# Mutating a minibinder against a 2Fe-2S ferredoxin-type protein

The target is a 2Fe-2S ferredoxin-type domain-containing protein.

Target sequence: MPRITFVSPSGTKRMVEGDIGQSVMEIARRNGVEGIIGECGGCCACATCHLYVDDEWRAAAGPPSADEADMLEFAYDRRSQSRLSCQIRLRPELDGIIVHTPDKQGT

Starting binder: GEEEKIERLKDAFNKFQIKLWKIAEKEGLEEKVLEMTKAMATFVKKQGYEKIVRNNKDAVDALIKELYEIAGGLFPPKNFDDFKIDLQRAIQ

In silico complex, binder last:
Amino acid sequence: MPRITFVSPSGTKRMVEGDIGQSVMEIARRNGVEGIIGECGGCCACATCHLYVDDEWRAAAGPPSADEADMLEFAYDRRSQSRLSCQIRLRPELDGIIVHTPDKQGT
Amino acid sequence: GEEEKIERLKDAFNKFQIKLWKIAEKEGLEEKVLEMTKAMATFVKKQGYEKIVRNNKDAVDALIKELYEIAGGLFPPKNFDDFKIDLQRAIQ
Repeated sequence: MPRITFVSPSGTKRMVEGDIGQSVMEIARRNGVEGIIGECGGCCACATCHLYVDDEWRAAAGPPSADEADMLEFAYDRRSQSRLSCQIRLRPELDGIIVHTPDKQGT
Repeated sequence: GEEEKIERLKDAFNKFQIKLWKIAEKEGLEEKVLEMTKAMATFVKKQGYEKIVRNNKDAVDALIKELYEIAGGLFPPKNFDDFKIDLQRAIQ
């Protein structure tokens, strides 16, 4: 099963297992990872599931879609590594992916 | 500073989107909210947050009018009034 490491703003790491086809947001919420809200339930209609993909993993995760890029205009402290975690679905190639949760979400 | 105002503008956009999305889920209006989201993103891309912060009452009014048109009367007017207030407060 693919593994995800969530790195908090303080640097605390938490590794969890996820199922292929689940989104990073669903896995974070299932495991009680702080800092991922997802008010719209993962429909790409809000920016509260925002996180940063570790530089090592950006190519494997791939770029945001046009719809996600539009929503990222409203993300708190947007960076080049910003993604909406609801839009990253686990694949075998993402086993070991590292993501960083932001200090806060907008709103 | 300008950065704080920009983050408050982002908060206002997100708050409005979330409120409309919750209505849209119940009423089957998801496509309208997505269309409004694209209009807001286009507005931000064309204007730039710095310009919105500094001098943009006319452009903000035009955006809100466009969002009203997309909504077609299917969303409570209060949501748009609150959004306008939140945008005005963000740049104070």

All structures and outcomes here are computed predictions, and none comes from a binding measurement.

## Trial 1: K15→L

The binder mutation K15→L is predicted to be harmless. On helix 1, the lysine only grazes target T107 and the leucine finds no lasting partner, so little changes at the interface. The starting design remains the parent, the best design so far and the basis of the next trial.

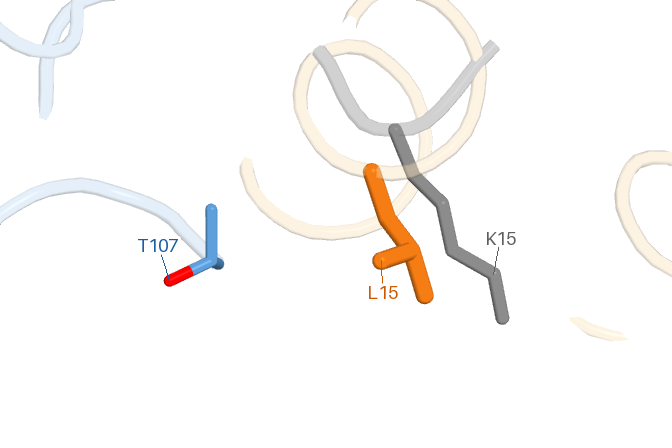
K15→L beside target T107, with the old side chain in gray, the new one in orange and the target in blue. Here and below, any dashes link polar atoms that lie close in one sampled model; the text goes by what most predictions agree on, which may be fewer bonds.

## Trial 2: D58→K

Predicted affinity holds about level with D58→K. Neither side chain at this helix 4 position keeps contact with the target, which probably explains why reversing the charge is tolerated. The parent is unchanged.

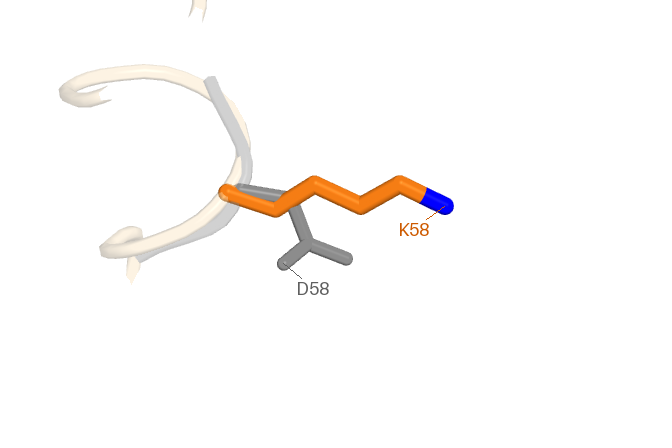
D58→K, with no target residue near enough to draw.

## Trial 3: E7→V + K45→I

Together, E7→V + K45→I are expected to reduce affinity sharply. In the parent, binder E7 rests against target Y76, while K45 on helix 2 forms a salt bridge with target D70 and lies against E73. The variant cannot be placed reliably on the target and is dropped. Isoleucine cannot make that salt bridge, a plausible cost, but either mutation could be responsible.

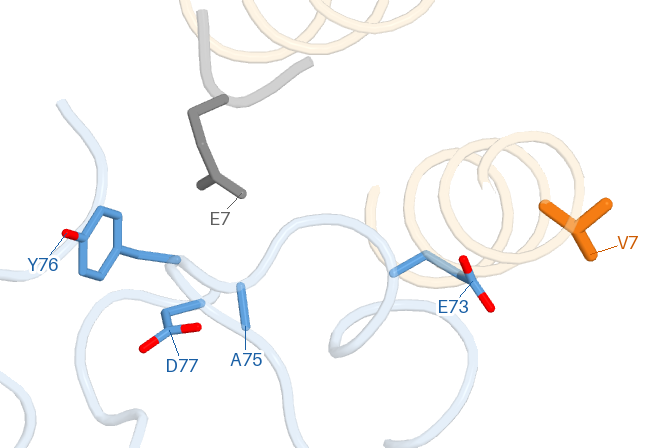
E7→V overlaid on the parent's pose, near target E73, A75, Y76 and D77.

## Trial 4: E7→D

E7→D is predicted to boost binding. Aspartate keeps the contact with target Y76, adds a backbone hydrogen bond to it and forms a salt bridge with target K104. Nearby, binder K10 settles against target A75 and Y76. The shorter side chain seems to position the same negative charge better, and D7 is carried forward.

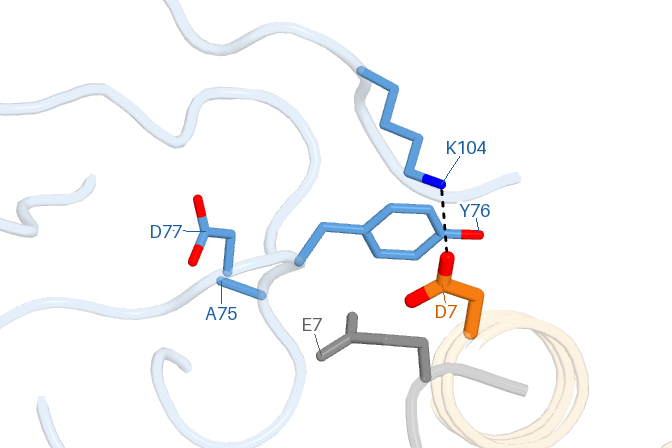
E7→D among target A75, Y76, D77 and K104.

## Trial 5: A41→L + Y49→N

Predicted affinity decreases steeply with A41→L + Y49→N. The parent's small A41 on helix 2 sits against target D70, and its Y49 on helix 3 hydrogen-bonds to the backbone of target E73. No dependable arrangement emerges for the variant. Leucine may crowd the target helix, or asparagine may be too short to reach it. Neither is kept.

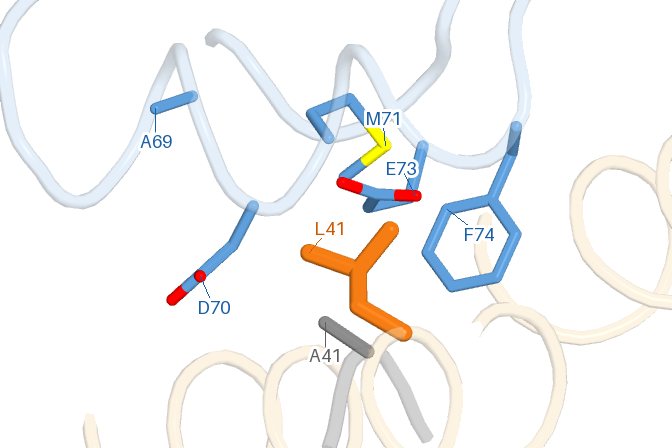
A41→L overlaid on the parent's pose, facing target D70, E73 and F74.

## Trial 6: K45→R

K45→R is expected to enhance affinity. Arginine preserves the salt bridge to target D70, adds another to E73 and hydrogen-bonds to the backbone of A69. Its broad guanidinium group can engage several oxygen atoms at once, which likely suits this acidic helix better than lysine's amine does. R45 joins the parent.

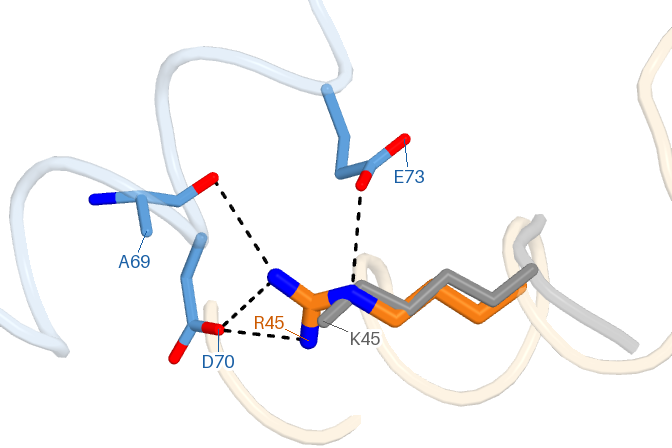
K45→R with target A69, D70 and E73.

## Trial 7: D7→E + A41→K

The pair D7→E + A41→K is predicted to be very harmful. It gives up the aspartate that pairs with target K104 and puts a long, charged side chain where alanine meets target D70 and F74. The variant's placement is too uncertain to read new contacts. Trial 4 suggests that the reversal costs something, and crowding at binder position 41 may add to it. The parent stands.

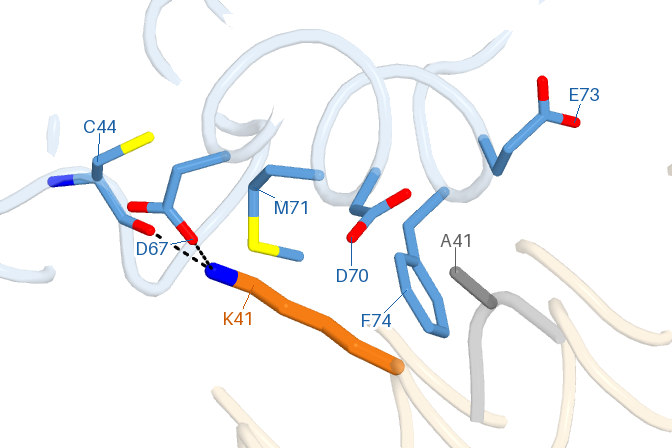
A41→K near target D67, D70, M71, E73 and F74.

## Trial 8: Q17→I + Y68→K

With Q17→I + Y68→K, predicted affinity increases. On helix 1, isoleucine retains glutamine's contacts with target M71 and F74 and also reaches A45, although binder D7 loses its backbone hydrogen bond to target Y76. Binder position 68, on helix 4, has no stable contact before or after. A better match to the nonpolar patch is a reasonable explanation, but neither mutation is tested alone. Both are carried forward.

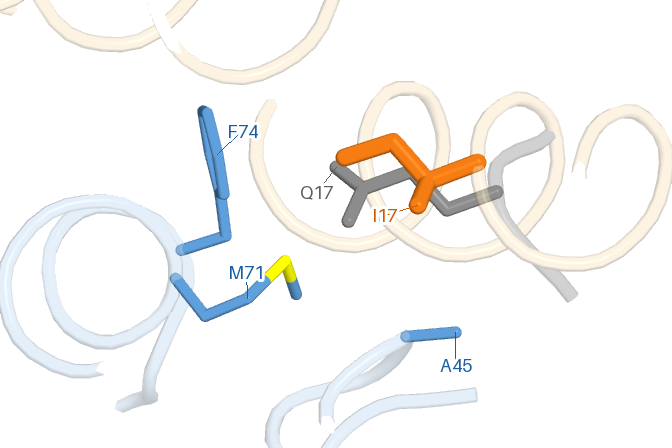
Q17→I against target A45, M71 and F74.

## Trial 9: F13→Y + K38→E

F13→Y + K38→E is predicted to diminish binding greatly. The binder sits differently on the target: Y13 meets target A66, whereas F13 lay against F74, and E38 pairs with target R78, whereas K38 brushed D70. The added hydroxyl may disturb the aromatic contact, or the acidic target helix may repel glutamate. The trial cannot separate these effects, and both mutations are discarded.

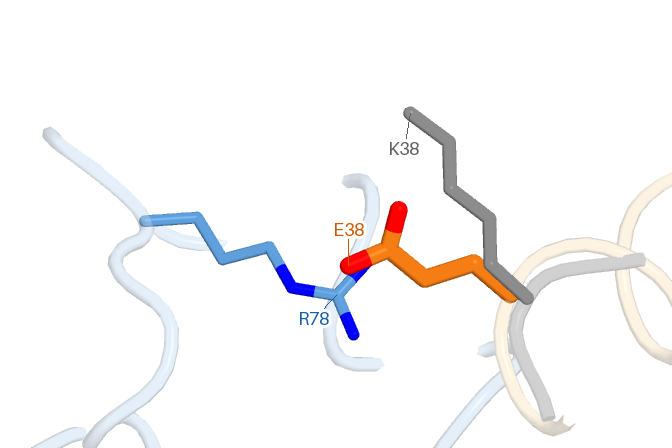
K38→E and target R78, with the parent binder overlaid on the new pose.

## Trial 10: K10→Q

Predicted affinity decreases with K10→Q. Glutamine on helix 1 still touches target F74 and Y76 and hydrogen-bonds to the backbone of A75, but it no longer nestles against A75. That modest difference may not fully explain the result, and the missing positive charge could also matter. The parent keeps K10.

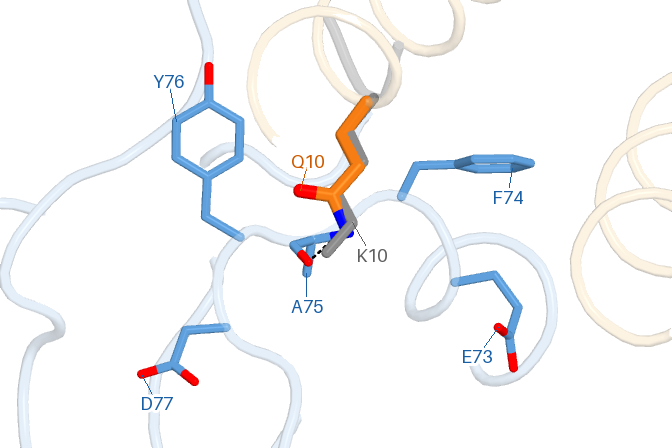
K10→Q alongside target F74, A75 and Y76.

## Trial 11: L34→R

L34→R is predicted to be helpful. Leucine on helix 2 hardly reaches target D67. Arginine forms a salt bridge with it, lies against target C44 and donates hydrogen bonds to the backbone of C43 and C44. Its length and polar tip apparently let it span the acidic helix and the cysteine loop. This variant becomes the parent.

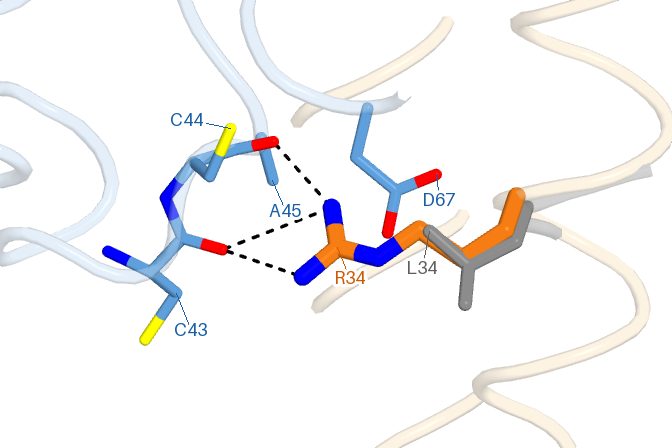
L34→R with target C43, C44, A45 and D67.

## Trial 12: D7→L + R45→E

D7→L + R45→E is expected to reduce affinity severely. Binder L7 still touches target Y76 but cannot pair with K104, and binder K10 and D11 lose their hold on Y76, though D11 gains contact with target T107. Binder E45 loses arginine's bonds to target A69, D70 and E73, and only skims E73. Lost salt bridges at both sites and charge repulsion at position 45 could all contribute. The parent is retained.

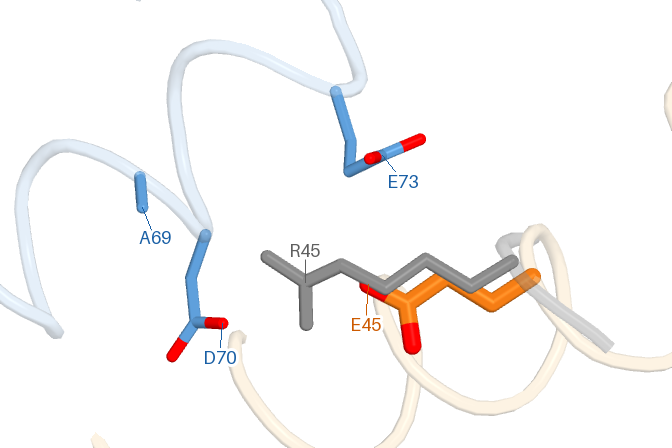
R45→E opposite target A69, D70 and E73.

## Trial 13: K38→R

K38→R leaves predicted affinity essentially unchanged. Arginine keeps lysine's contact with target D70 and adds salt bridges to D67 and D70, while binder T37 gains contact with target M71. The new bridges may add little because binder R34 and R45 already pair with those acids. The mutation is not adopted.

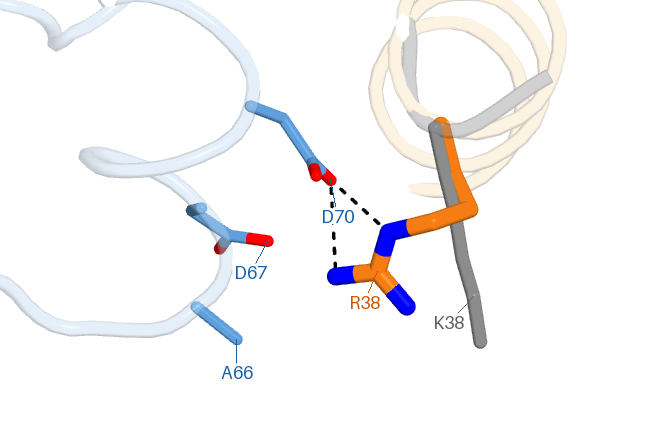
K38→R near target A66, D67 and D70.

## Trial 14: I18→E + R34→K

Combining I18→E + R34→K is predicted to be harmful. Binder I18 lies against target E39 and C46, whereas glutamate brings a like charge close to E39. Binder K34 keeps the salt bridge to target D67 but loses the hydrogen bonds to the cysteine loop. Binder W21 also parts from target C43, while T37 gains target M71. Both mutations offer a plausible cause, and neither is kept.

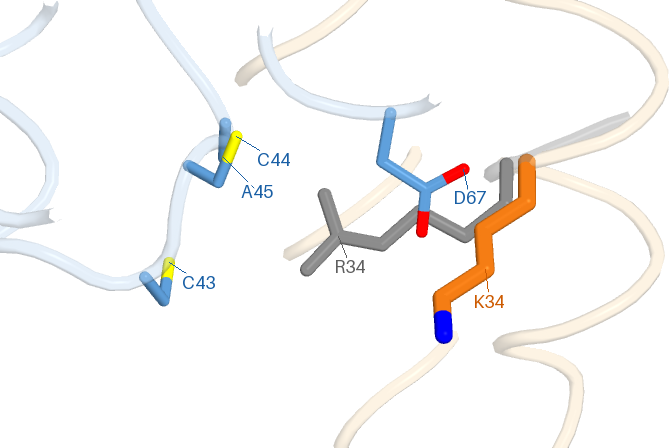
R34→K beside target C43, C44, A45 and D67.

## Trial 15: M40→Y

M40→Y is predicted to diminish binding. Either side chain on helix 2 touches target F74, but with tyrosine, binder I17 loses its contacts with target A45, M71 and F74. New contacts from binder T37 and A41 apparently do not compensate. The rigid ring may disrupt a fit that flexible methionine allows, and M40 stays.

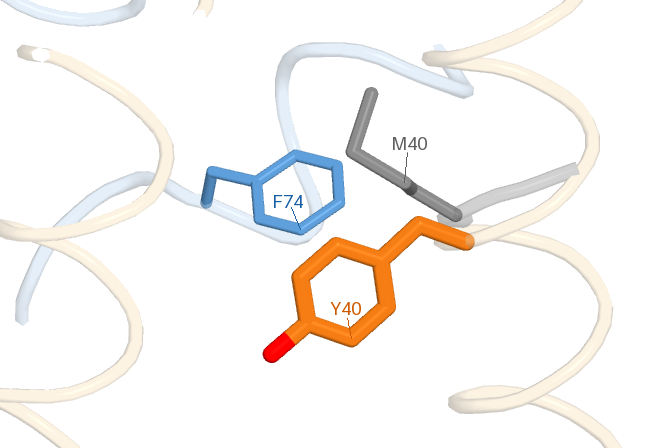
M40→Y next to target F74.

## Trial 16: V44→K

Predicted affinity decreases sharply with V44→K. Valine on helix 2 makes only glancing contact with target E73 and F74. Lysine gains a salt bridge to E73, but binder K10 loses its contacts with target F74 and A75, including the backbone hydrogen bond. Accommodating the longer side chain seems to cost more than the charge pair returns. The parent keeps V44.

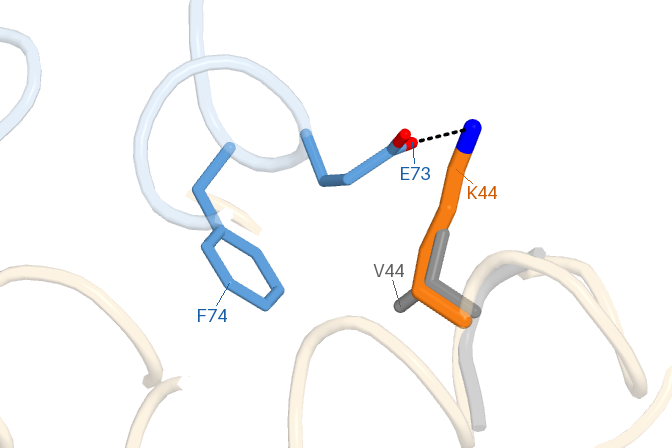
V44→K with target E73 and F74.

## Trial 17: A41→F

A41→F is expected to reduce affinity by a large margin. Alanine sits close against target D70 and E73, and with phenylalanine there is no trustworthy model of the complex. This single mutation suggests that the site has little spare room, consistent with the paired trials containing leucine or lysine here. A41 is retained.

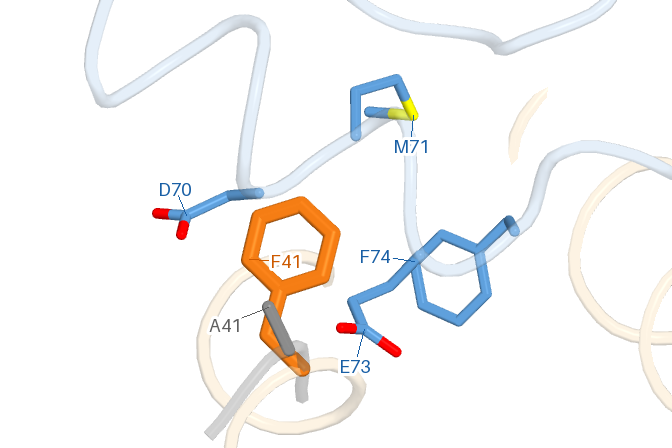
A41→F facing target D70, M71, E73 and F74.

## The resulting design

The best design overall is the parent from trial 11, carrying E7→D + Q17→I + L34→R + K45→R + Y68→K. Its predicted binding is far better than the starting binder's, and its interface is modelled with confidence.

Final sequence: GEEEKIDRLKDAFNKFIIKLWKIAEKEGLEEKVREMTKAMATFVRKQGYEKIVRNNKDAVDALIKELKEIAGGLFPPKNFDDFKIDLQRAIQ

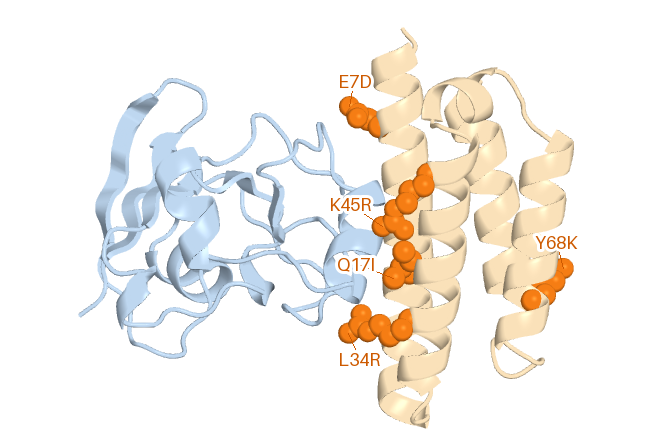
The final complex, with the target in pale blue, the binder in pale orange and the side chains that differ from the start as orange spheres.

## What this target wants from a binder

The predictions favor nonpolar side chains around target F74, supplied by binder F13, I17 and M40, with I18 and W21 covering the cysteine loop. Binder K10, N14 and Y49 add hydrogen bonds to the target backbone, and D11 bonds to target Y76. At binder position 10, lysine is preferred to glutamine.

Charge is favored in particular places: a short acid at binder position 7 for target K104, arginine at 34 for target D67 and the cysteine loop backbone, and arginine at 45 for target D70 and E73. An extra salt bridge is no guarantee of better predicted binding, as R38 and K44 show. The substitutions tried at binder positions 15 and 58 matter little.

The predictions argue against bulk at binder position 41, tyrosine at 40 and lysine at 44. Acids at binder positions 18, 38 and 45, which face acidic target residues, also look best avoided, although that evidence comes only from paired mutations.